Antibody Fv variants against a bacterial acylphosphatase

A tryptophan on a helix is the most distinctive residue of this site on bacterial acylphosphatase. Arginines and a glutamate lie close by, with strands and loops around them.

Target sequence: MGAHDGPDEEVAVDGTAAGAGAGGGAGGGVVRRRVVASGLVQGVGFRWSTAREAERLALAGWVRNRPDGSVEASIEGDGRAVQQMLAWLRTGPPGARVDDLRVEDDEEQGVTGFVVQG

Starting Fv: VH: EVQLLESGGGLVQPGGSLRLSCAASGFTFSDYYMSWVRQAPGKGLEWVSSISFSGRWTYYADSVKGRFTISRDNSKNTLYLQMNSLRAEDTAVYYCARFDFRSDRSGLVLDVWGQGTTVTVSS VL: QAVLTQPASLSASPGASASLTCTLRSGISVGVFNIRWYQQKPGSPPQYLLRYYSDSNKQQGSGVPSRFSGSKDASANAGILLISGLQSEDEADYYCMIIYGQYHVFGGGTKLTVL

Predicted starting complex, target first:
Amino acid sequence: MGAHDGPDEEVAVDGTAAGAGAGGGAGGGVVRRRVVASGLVQGVGFRWSTAREAERLALAGWVRNRPDGSVEASIEGDGRAVQQMLAWLRTGPPGARVDDLRVEDDEEQGVTGFVVQG
Amino acid sequence: EVQLLESGGGLVQPGGSLRLSCAASGFTFSDYYMSWVRQAPGKGLEWVSSISFSGRWTYYADSVKGRFTISRDNSKNTLYLQMNSLRAEDTAVYYCARFDFRSDRSGLVLDVWGQGTTVTVSS
Amino acid sequence: QAVLTQPASLSASPGASASLTCTLRSGISVGVFNIRWYQQKPGSPPQYLLRYYSDSNKQQGSGVPSRFSGSKDASANAGILLISGLQSEDEADYYCMIIYGQYHVFGGGTKLTVL
Repeated sequence: MGAHDGPDEEVAVDGTAAGAGAGGGAGGGVVRRRVVASGLVQGVGFRWSTAREAERLALAGWVRNRPDGSVEASIEGDGRAVQQMLAWLRTGPPGARVDDLRVEDDEEQGVTGFVVQG
Repeated sequence: EVQLLESGGGLVQPGGSLRLSCAASGFTFSDYYMSWVRQAPGKGLEWVSSISFSGRWTYYADSVKGRFTISRDNSKNTLYLQMNSLRAEDTAVYYCARFDFRSDRSGLVLDVWGQGTTVTVSS
Repeated sequence: QAVLTQPASLSASPGASASLTCTLRSGISVGVFNIRWYQQKPGSPPQYLLRYYSDSNKQQGSGVPSRFSGSKDASANAGILLISGLQSEDEADYYCMIIYGQYHVFGGGTKLTVL
């Protein structure tokens, strides 16, 4: 299948750790979520659209296609922006049909940038 | 009709600065990540830098980090590379290139390249 | 150790096939990377040829003839660019590329001569 264990790393995350300390204390509202979108979500530009929406909302993390046909993402940032992103993900881009969006809380990693993976 | 056209190359002394531009046409510029790739005389290709849709995220090769700054102006369909503290080893043809990952083919490839602009760093 | 290693040169006869290798260093597996290939003719910018992940996940560049194809040799930990029916216009430098971590990495390139 489309192997995703190694980074497809189509866009690399800036690896500096400088943002981790600076962001974590300021708002107190930084959260991280792991999501899996299921349905007609591959082949419709979902990863491109997710990266674009994450950039608009200033969210860090990553997005990838899973071998089972789902799209998985990690989103980290301001709690309000994360909620807006989750709302967007329930619909996805034009042409997508999101049948289910599984959302799990996760601990902040302090990453910067948004990486599109395979 | 997709085109990328670099400019701003030239001769500069070590320690100097130069700003490269890349004019994009024939596609929606803000829909793509963009990259700079260079090639020293007689040598291979070396990735230099990449920039996200709005410029919020930037990525640099270790050899240029701290000296080069990638930026873009989506209202002018133009990509930039500000090069400071230039060294002899920065002498190269600099190519502007477009990343394509809009489809689920998802390989993120440099699908369109400019003709390049030459930077020579010499005393 | 370089992340990607390509032989510096290769020669083959018109009409024959050439097999260009792009070997990943130990510790990373070709199986989980997209291997991208670019062609550069003298005096010209590089041009995208194709990307290969698997037989069901690959892409031919626009206008690239079907005699160019990609594959992987897992036992050699290498991506392969196969050019069949070699023509004089195939004489060029060929680069492989992967995205590894936050880095975009090119191989050193192979100069293909068609004799």

All structures and binding effects described here are computed, and none is measured. Binder residues are marked VH or VL and numbered sequentially along each chain; unmarked residues belong to the target. Each step is compared with the parent sequence, meaning the best design so far.

Step 1. VH Ser54→Leu replaces a CDR-H2 serine that hydrogen-bonds to target Glu55 through both backbone and side chain. The edit is expected to help, and it enters the parent sequence. The pose shifts, and leucine keeps the backbone bond while resting against Glu55 and Arg56. Covering the aliphatic stems of these charged residues probably repays the lost hydroxyl bond.

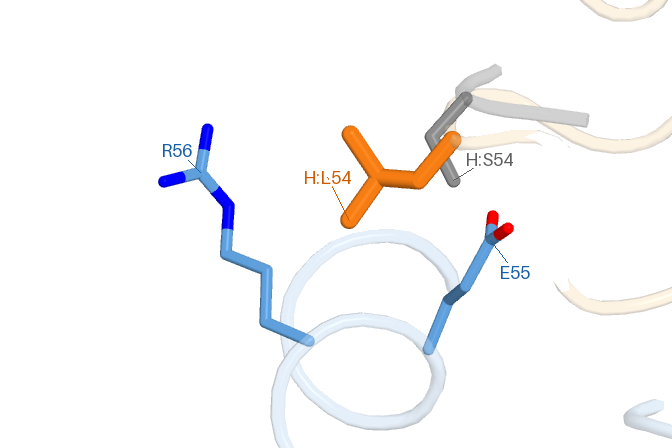
VH Ser54→Leu with target Glu55 and Arg56, showing the old side chain in gray, the new one in orange and target residues in blue. Here and below, any dashes link polar atoms that lie close in one sampled model; the text follows the consensus of the predictions, so the two can differ.

Step 2. VH Trp57→Ile alters a CDR-H2 residue lying against Glu55 and Gly113. The predicted effect is strongly negative. The model no longer places the Fv reliably, which suggests that a compact, branched side chain cannot replace the broad indole between helix and loop.

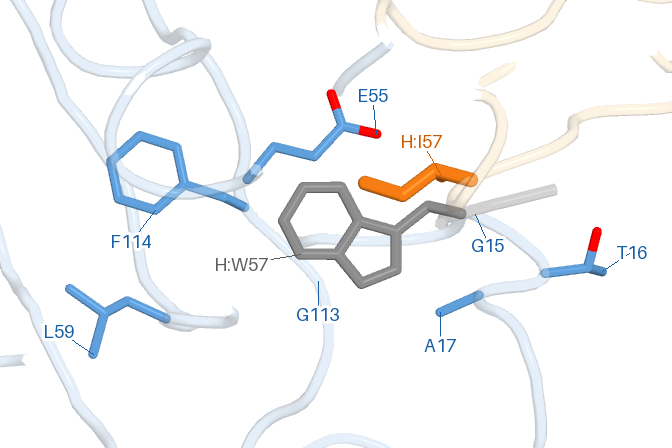
VH Trp57→Ile with target residues including Glu55, Leu59, Gly113 and Phe114.

Step 3. In CDR-H3, VH Phe101→Val removes a ring that contacts Trp48 and Val116. This variant is predicted to bind more weakly. In a shifted pose, valine only grazes Trp48 and is probably too short to bridge the helix and the strand.

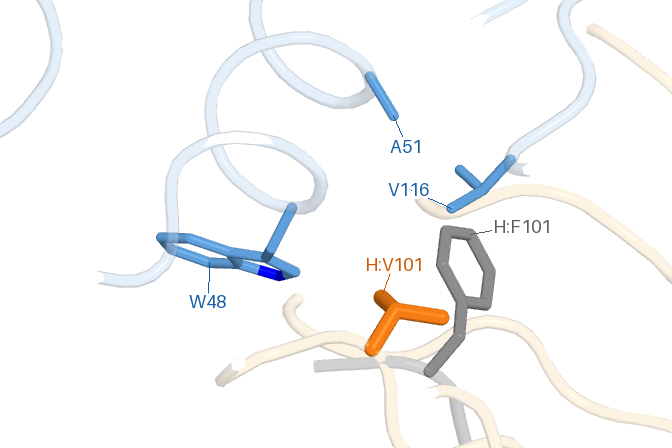
VH Phe101→Val with target Trp48, Ala51 and Val116.

Step 4. VH Trp57→Ser puts a small polar residue where the indole meets Glu55 and Gly113. It comes out far behind in the prediction. As with isoleucine, no dependable binding mode emerges, so the likely problem in both cases is the missing ring surface.

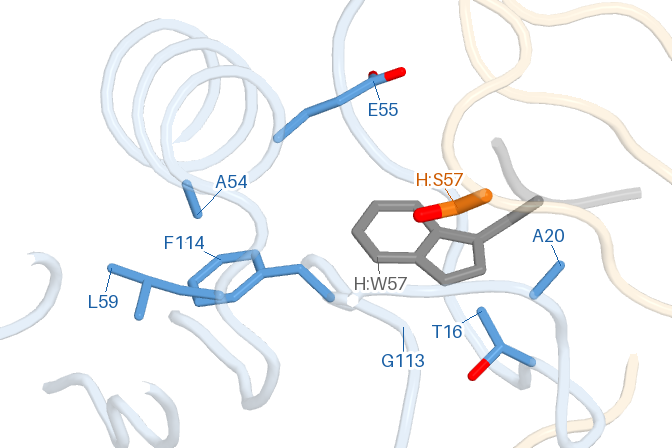
VH Trp57→Ser with target residues including Ala54, Glu55, Leu59 and Gly113.

Step 5. VH Arg102→Tyr exchanges a CDR-H3 arginine that lies against Trp48. The edit is expected to hurt. The pose moves and tyrosine makes only marginal contact with Trp48. A flexible, cationic side chain may suit this indole better than a rigid ring, perhaps through cation–π attraction.

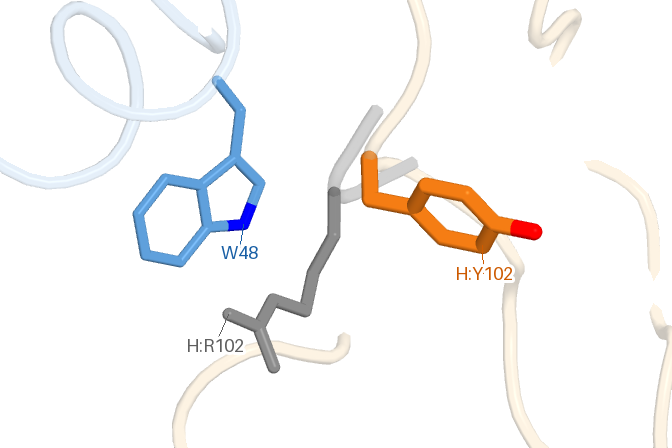
VH Arg102→Tyr with target Trp48.

Step 6. VH Phe53→Asn changes a CDR-H2 residue that covers Trp48, Ala51, Arg52 and Glu55 and bonds to Glu55 through its backbone. Predicted binding is much weaker. The placement of the Fv becomes uncertain, presumably because a small amide cannot supply nonpolar contact across two helical turns.

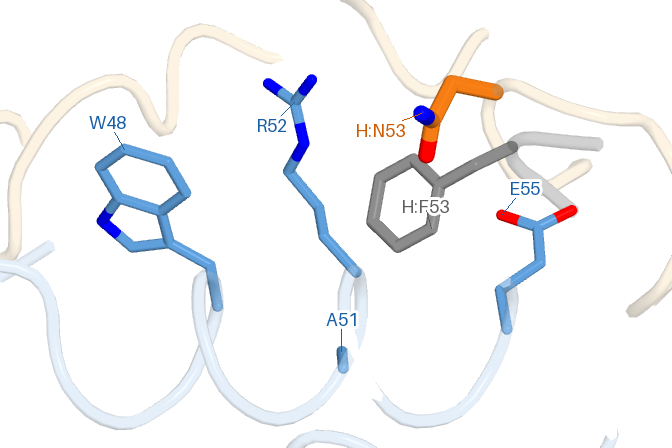
VH Phe53→Asn with target Trp48, Ala51, Arg52 and Glu55.

Step 7. VH Trp57→Tyr + VH Asp104→Ile edits two loops. The tryptophan touches Glu55 and Gly113. The CDR-H3 aspartate sits against Gly43, bonds to its backbone, and holds Arg47 by a salt bridge and a hydrogen bond from its own backbone. Together the edits have a large negative predicted effect. The modelled complex is too uncertain for contacts to be read, and the smaller ring, the lost charge or both could be responsible.

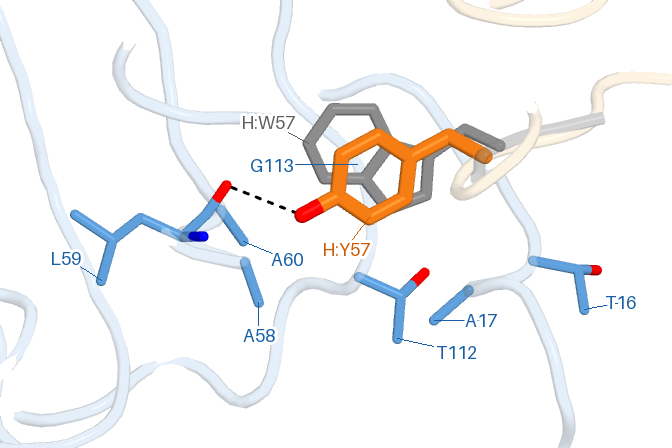
VH Trp57→Tyr with target residues including Leu59, Ala60, Thr112 and Gly113.

Step 8. VH Asp104→Thr changes only the aspartate that engages Gly43 and Arg47. The variant falls behind the parent sequence in the prediction. Threonine finds no consistent partner, suggesting that a neutral hydroxyl cannot stand in for the carboxylate beside Arg47.

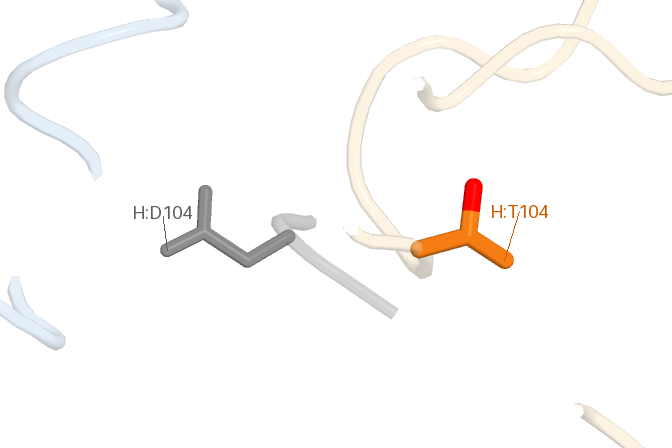
VH Asp104→Thr, with the old binder laid onto the new pose and no target residue near enough to draw.

Step 9. VH Asp31→Pro replaces a CDR-H1 residue that forms a salt bridge with Arg52, leans on Trp48 and bonds to it through the binder's backbone. The edit is expected to hurt badly. Proline still touches Trp48, but both polar links disappear, as does the bond from the VH Ser30 backbone to Arg52. Lost charge and a constrained backbone may both contribute.

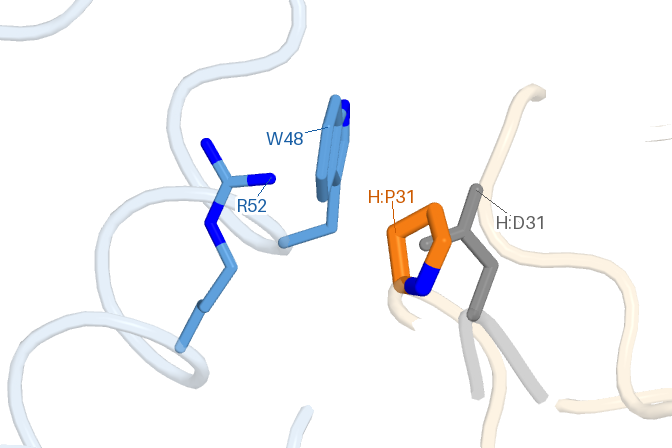
VH Asp31→Pro with target Trp48 and Arg52.

Step 10. VL Ile99→Leu + VL Tyr100→Gln alters CDR-L3, where the isoleucine has no regular target contact and the tyrosine just brushes Ala3. The pair comes out ahead in the prediction, and both edits join the parent sequence. Leucine contacts Asp5 and bonds to it through its own backbone, while glutamine settles against Ala3. A closer fit to the target's N-terminal segment is the likely gain, though neither edit can be credited alone.

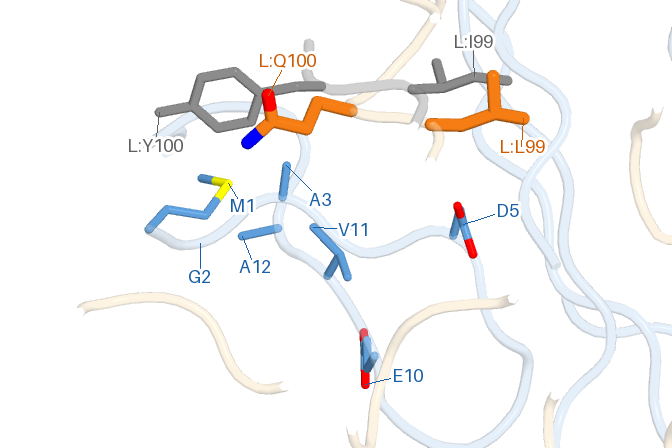
VL Ile99→Leu + VL Tyr100→Gln with N-terminal target residues including Ala3 and Asp5.

Step 11. VH Arg102→Tyr recurs in the updated parent sequence, where arginine still rests on Trp48. Here the variant is predicted to bind far more weakly. Tyrosine hardly reaches Trp48, and VH Leu108 loses contact with Gln117, so the disturbance seems to spread along CDR-H3.

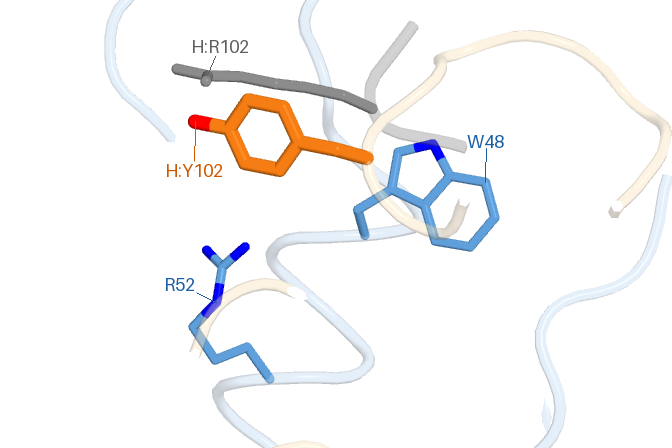
VH Arg102→Tyr with target Trp48 and Arg52.

Step 12. VH Phe53→Pro + VL Phe33→Tyr replaces two phenylalanines. The first covers Trp48, Ala51 and Arg52, with its backbone bonded to Glu55; the second, in CDR-L1, touches Ala3, His4 and Asp5. The prediction puts this pair far behind. Proline retains only a faint contact with Glu55, and tyrosine keeps His4 and Asp5 but not Ala3. VH Trp57 also parts from Glu55, and VH Phe101 from Ala51. Step 6 makes the proline the likelier cause, but the two edits are not tested separately.

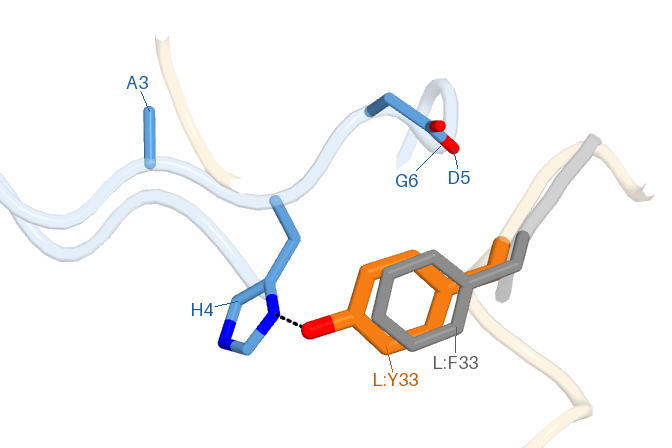
VL Phe33→Tyr with target Ala3, His4, Asp5 and Gly6.

Step 13. VH Ser52→Arg lengthens a CDR-H2 side chain that hydrogen-bonds to Glu55. The computed effect is sharply negative, and the model finds no convincing arrangement of the complex. Although its charge complements glutamate, arginine is probably too bulky for a position so close to the helix.

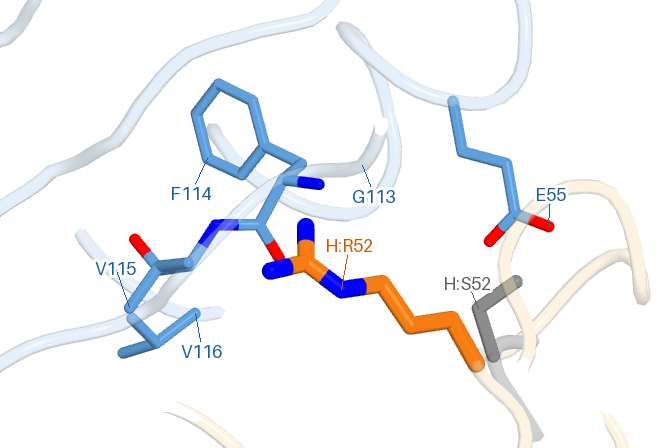
VH Ser52→Arg laid onto the earlier design's pose, with target Glu55 and Gly113 through Val116.

Step 14. VH Asp104→Ser shortens and neutralizes the residue bonded to Gly43 and Arg47. Weaker binding is predicted. Serine stays against Gly43 without the hydrogen bonds or salt bridge. Elsewhere, VH Phe101 loses Ala51, VL Phe33 loses Ala3, and VL Val32 loses its backbone bond with Gly6. The carboxylate may therefore help steady the wider interface.

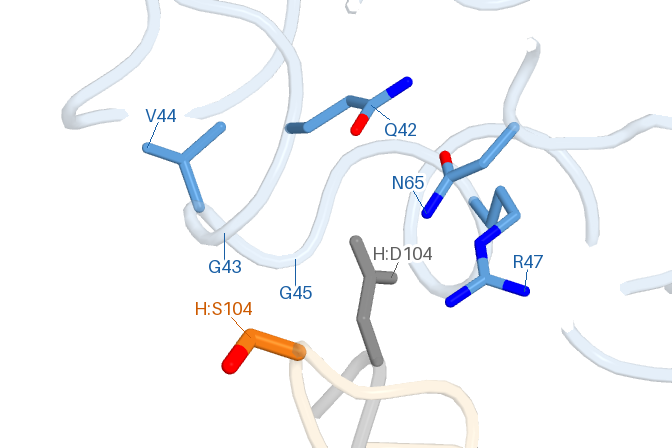
VH Asp104→Ser with target residues including Gly43, Arg47 and Asn65.

Step 15. VL Gln102→Asn trims one methylene from a CDR-L3 residue that touches Val115. The variant is predicted to bind more tightly and becomes the parent sequence. Asparagine hydrogen-bonds to the backbone of Phe114, while VH Tyr33 gives up its own bond to that backbone. The shorter amide may meet the strand at a better angle, although this exchange of bonds does not by itself explain the gain.

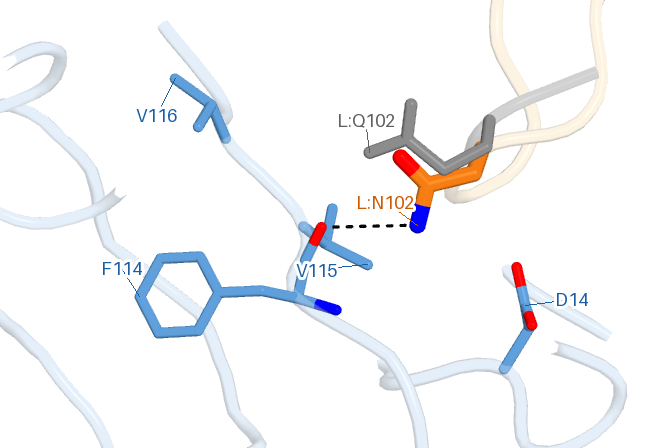
VL Gln102→Asn with target Asp14, Phe114, Val115 and Val116.

Step 16. VH Asp104→Thr is applied to this newer parent sequence, whose aspartate still holds Gly43 and Arg47. The predicted effect is negative, so the aspartate stays. Threonine touches Gly43 but makes none of the polar links; VH Leu54 gains contact with Arg56, and VH Phe101 loses Ala51. As with serine, the missing carboxylate is the simplest explanation.

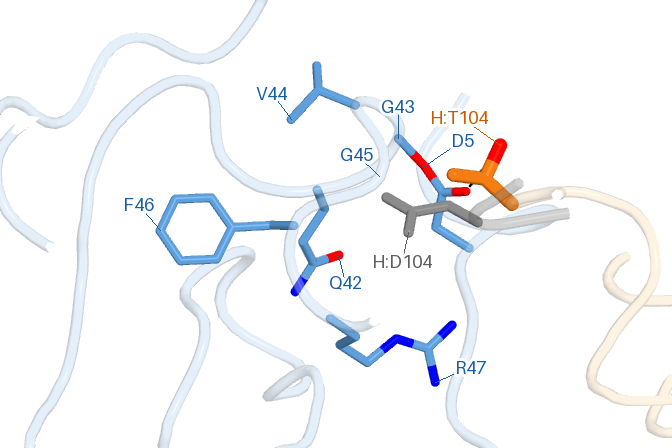
VH Asp104→Thr with target Asp5 and Gln42 through Arg47.

The best design overall is that of step 15, carrying VH Ser54→Leu + VL Ile99→Leu + VL Tyr100→Gln + VL Gln102→Asn. It comes out far ahead of the starting Fv in the prediction, and its interface is modelled with confidence.

Final Fv: VH: EVQLLESGGGLVQPGGSLRLSCAASGFTFSDYYMSWVRQAPGKGLEWVSSISFLGRWTYYADSVKGRFTISRDNSKNTLYLQMNSLRAEDTAVYYCARFDFRSDRSGLVLDVWGQGTTVTVSS VL: QAVLTQPASLSASPGASASLTCTLRSGISVGVFNIRWYQQKPGSPPQYLLRYYSDSNKQQGSGVPSRFSGSKDASANAGILLISGLQSEDEADYYCMILQGNYHVFGGGTKLTVL

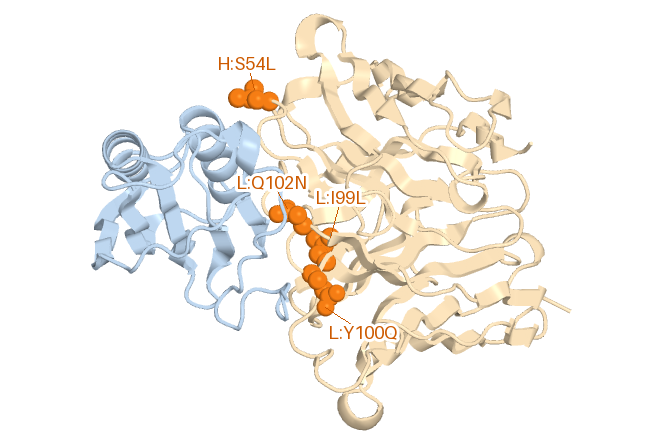
The whole final complex, with the target in pale blue, the binder in pale orange and side chains that differ from the start as orange spheres.

Against this target, the predictions favor large aromatic side chains on and beside the helix: VH Phe53 over Trp48, Ala51 and Arg52, VH Phe101 between Trp48 and Val116, and VH Trp57 against Leu59, Ala60, Thr112 and Gly113. Next to Trp48 they prefer VH Arg102 to tyrosine. They also favor acidic partners for the target's arginines, with VH Asp31 facing Arg52 and VH Asp104 facing Arg47. Glu55 is well served by the small VH Ser52, the CDR-H2 backbone and the nonpolar side chain of VH Leu54.

In VL, the predictions favor VL Leu99 and VL Gln100 as a pair near the target's N-terminal segment, and the short amide of VL Asn102 at the Phe114 backbone. They argue against shrinking those VH aromatics, removing either carboxylate, or crowding Glu55 with arginine in place of VH Ser52. Both proline variants also fare poorly in the prediction, though each sacrifices a contacting side chain as well.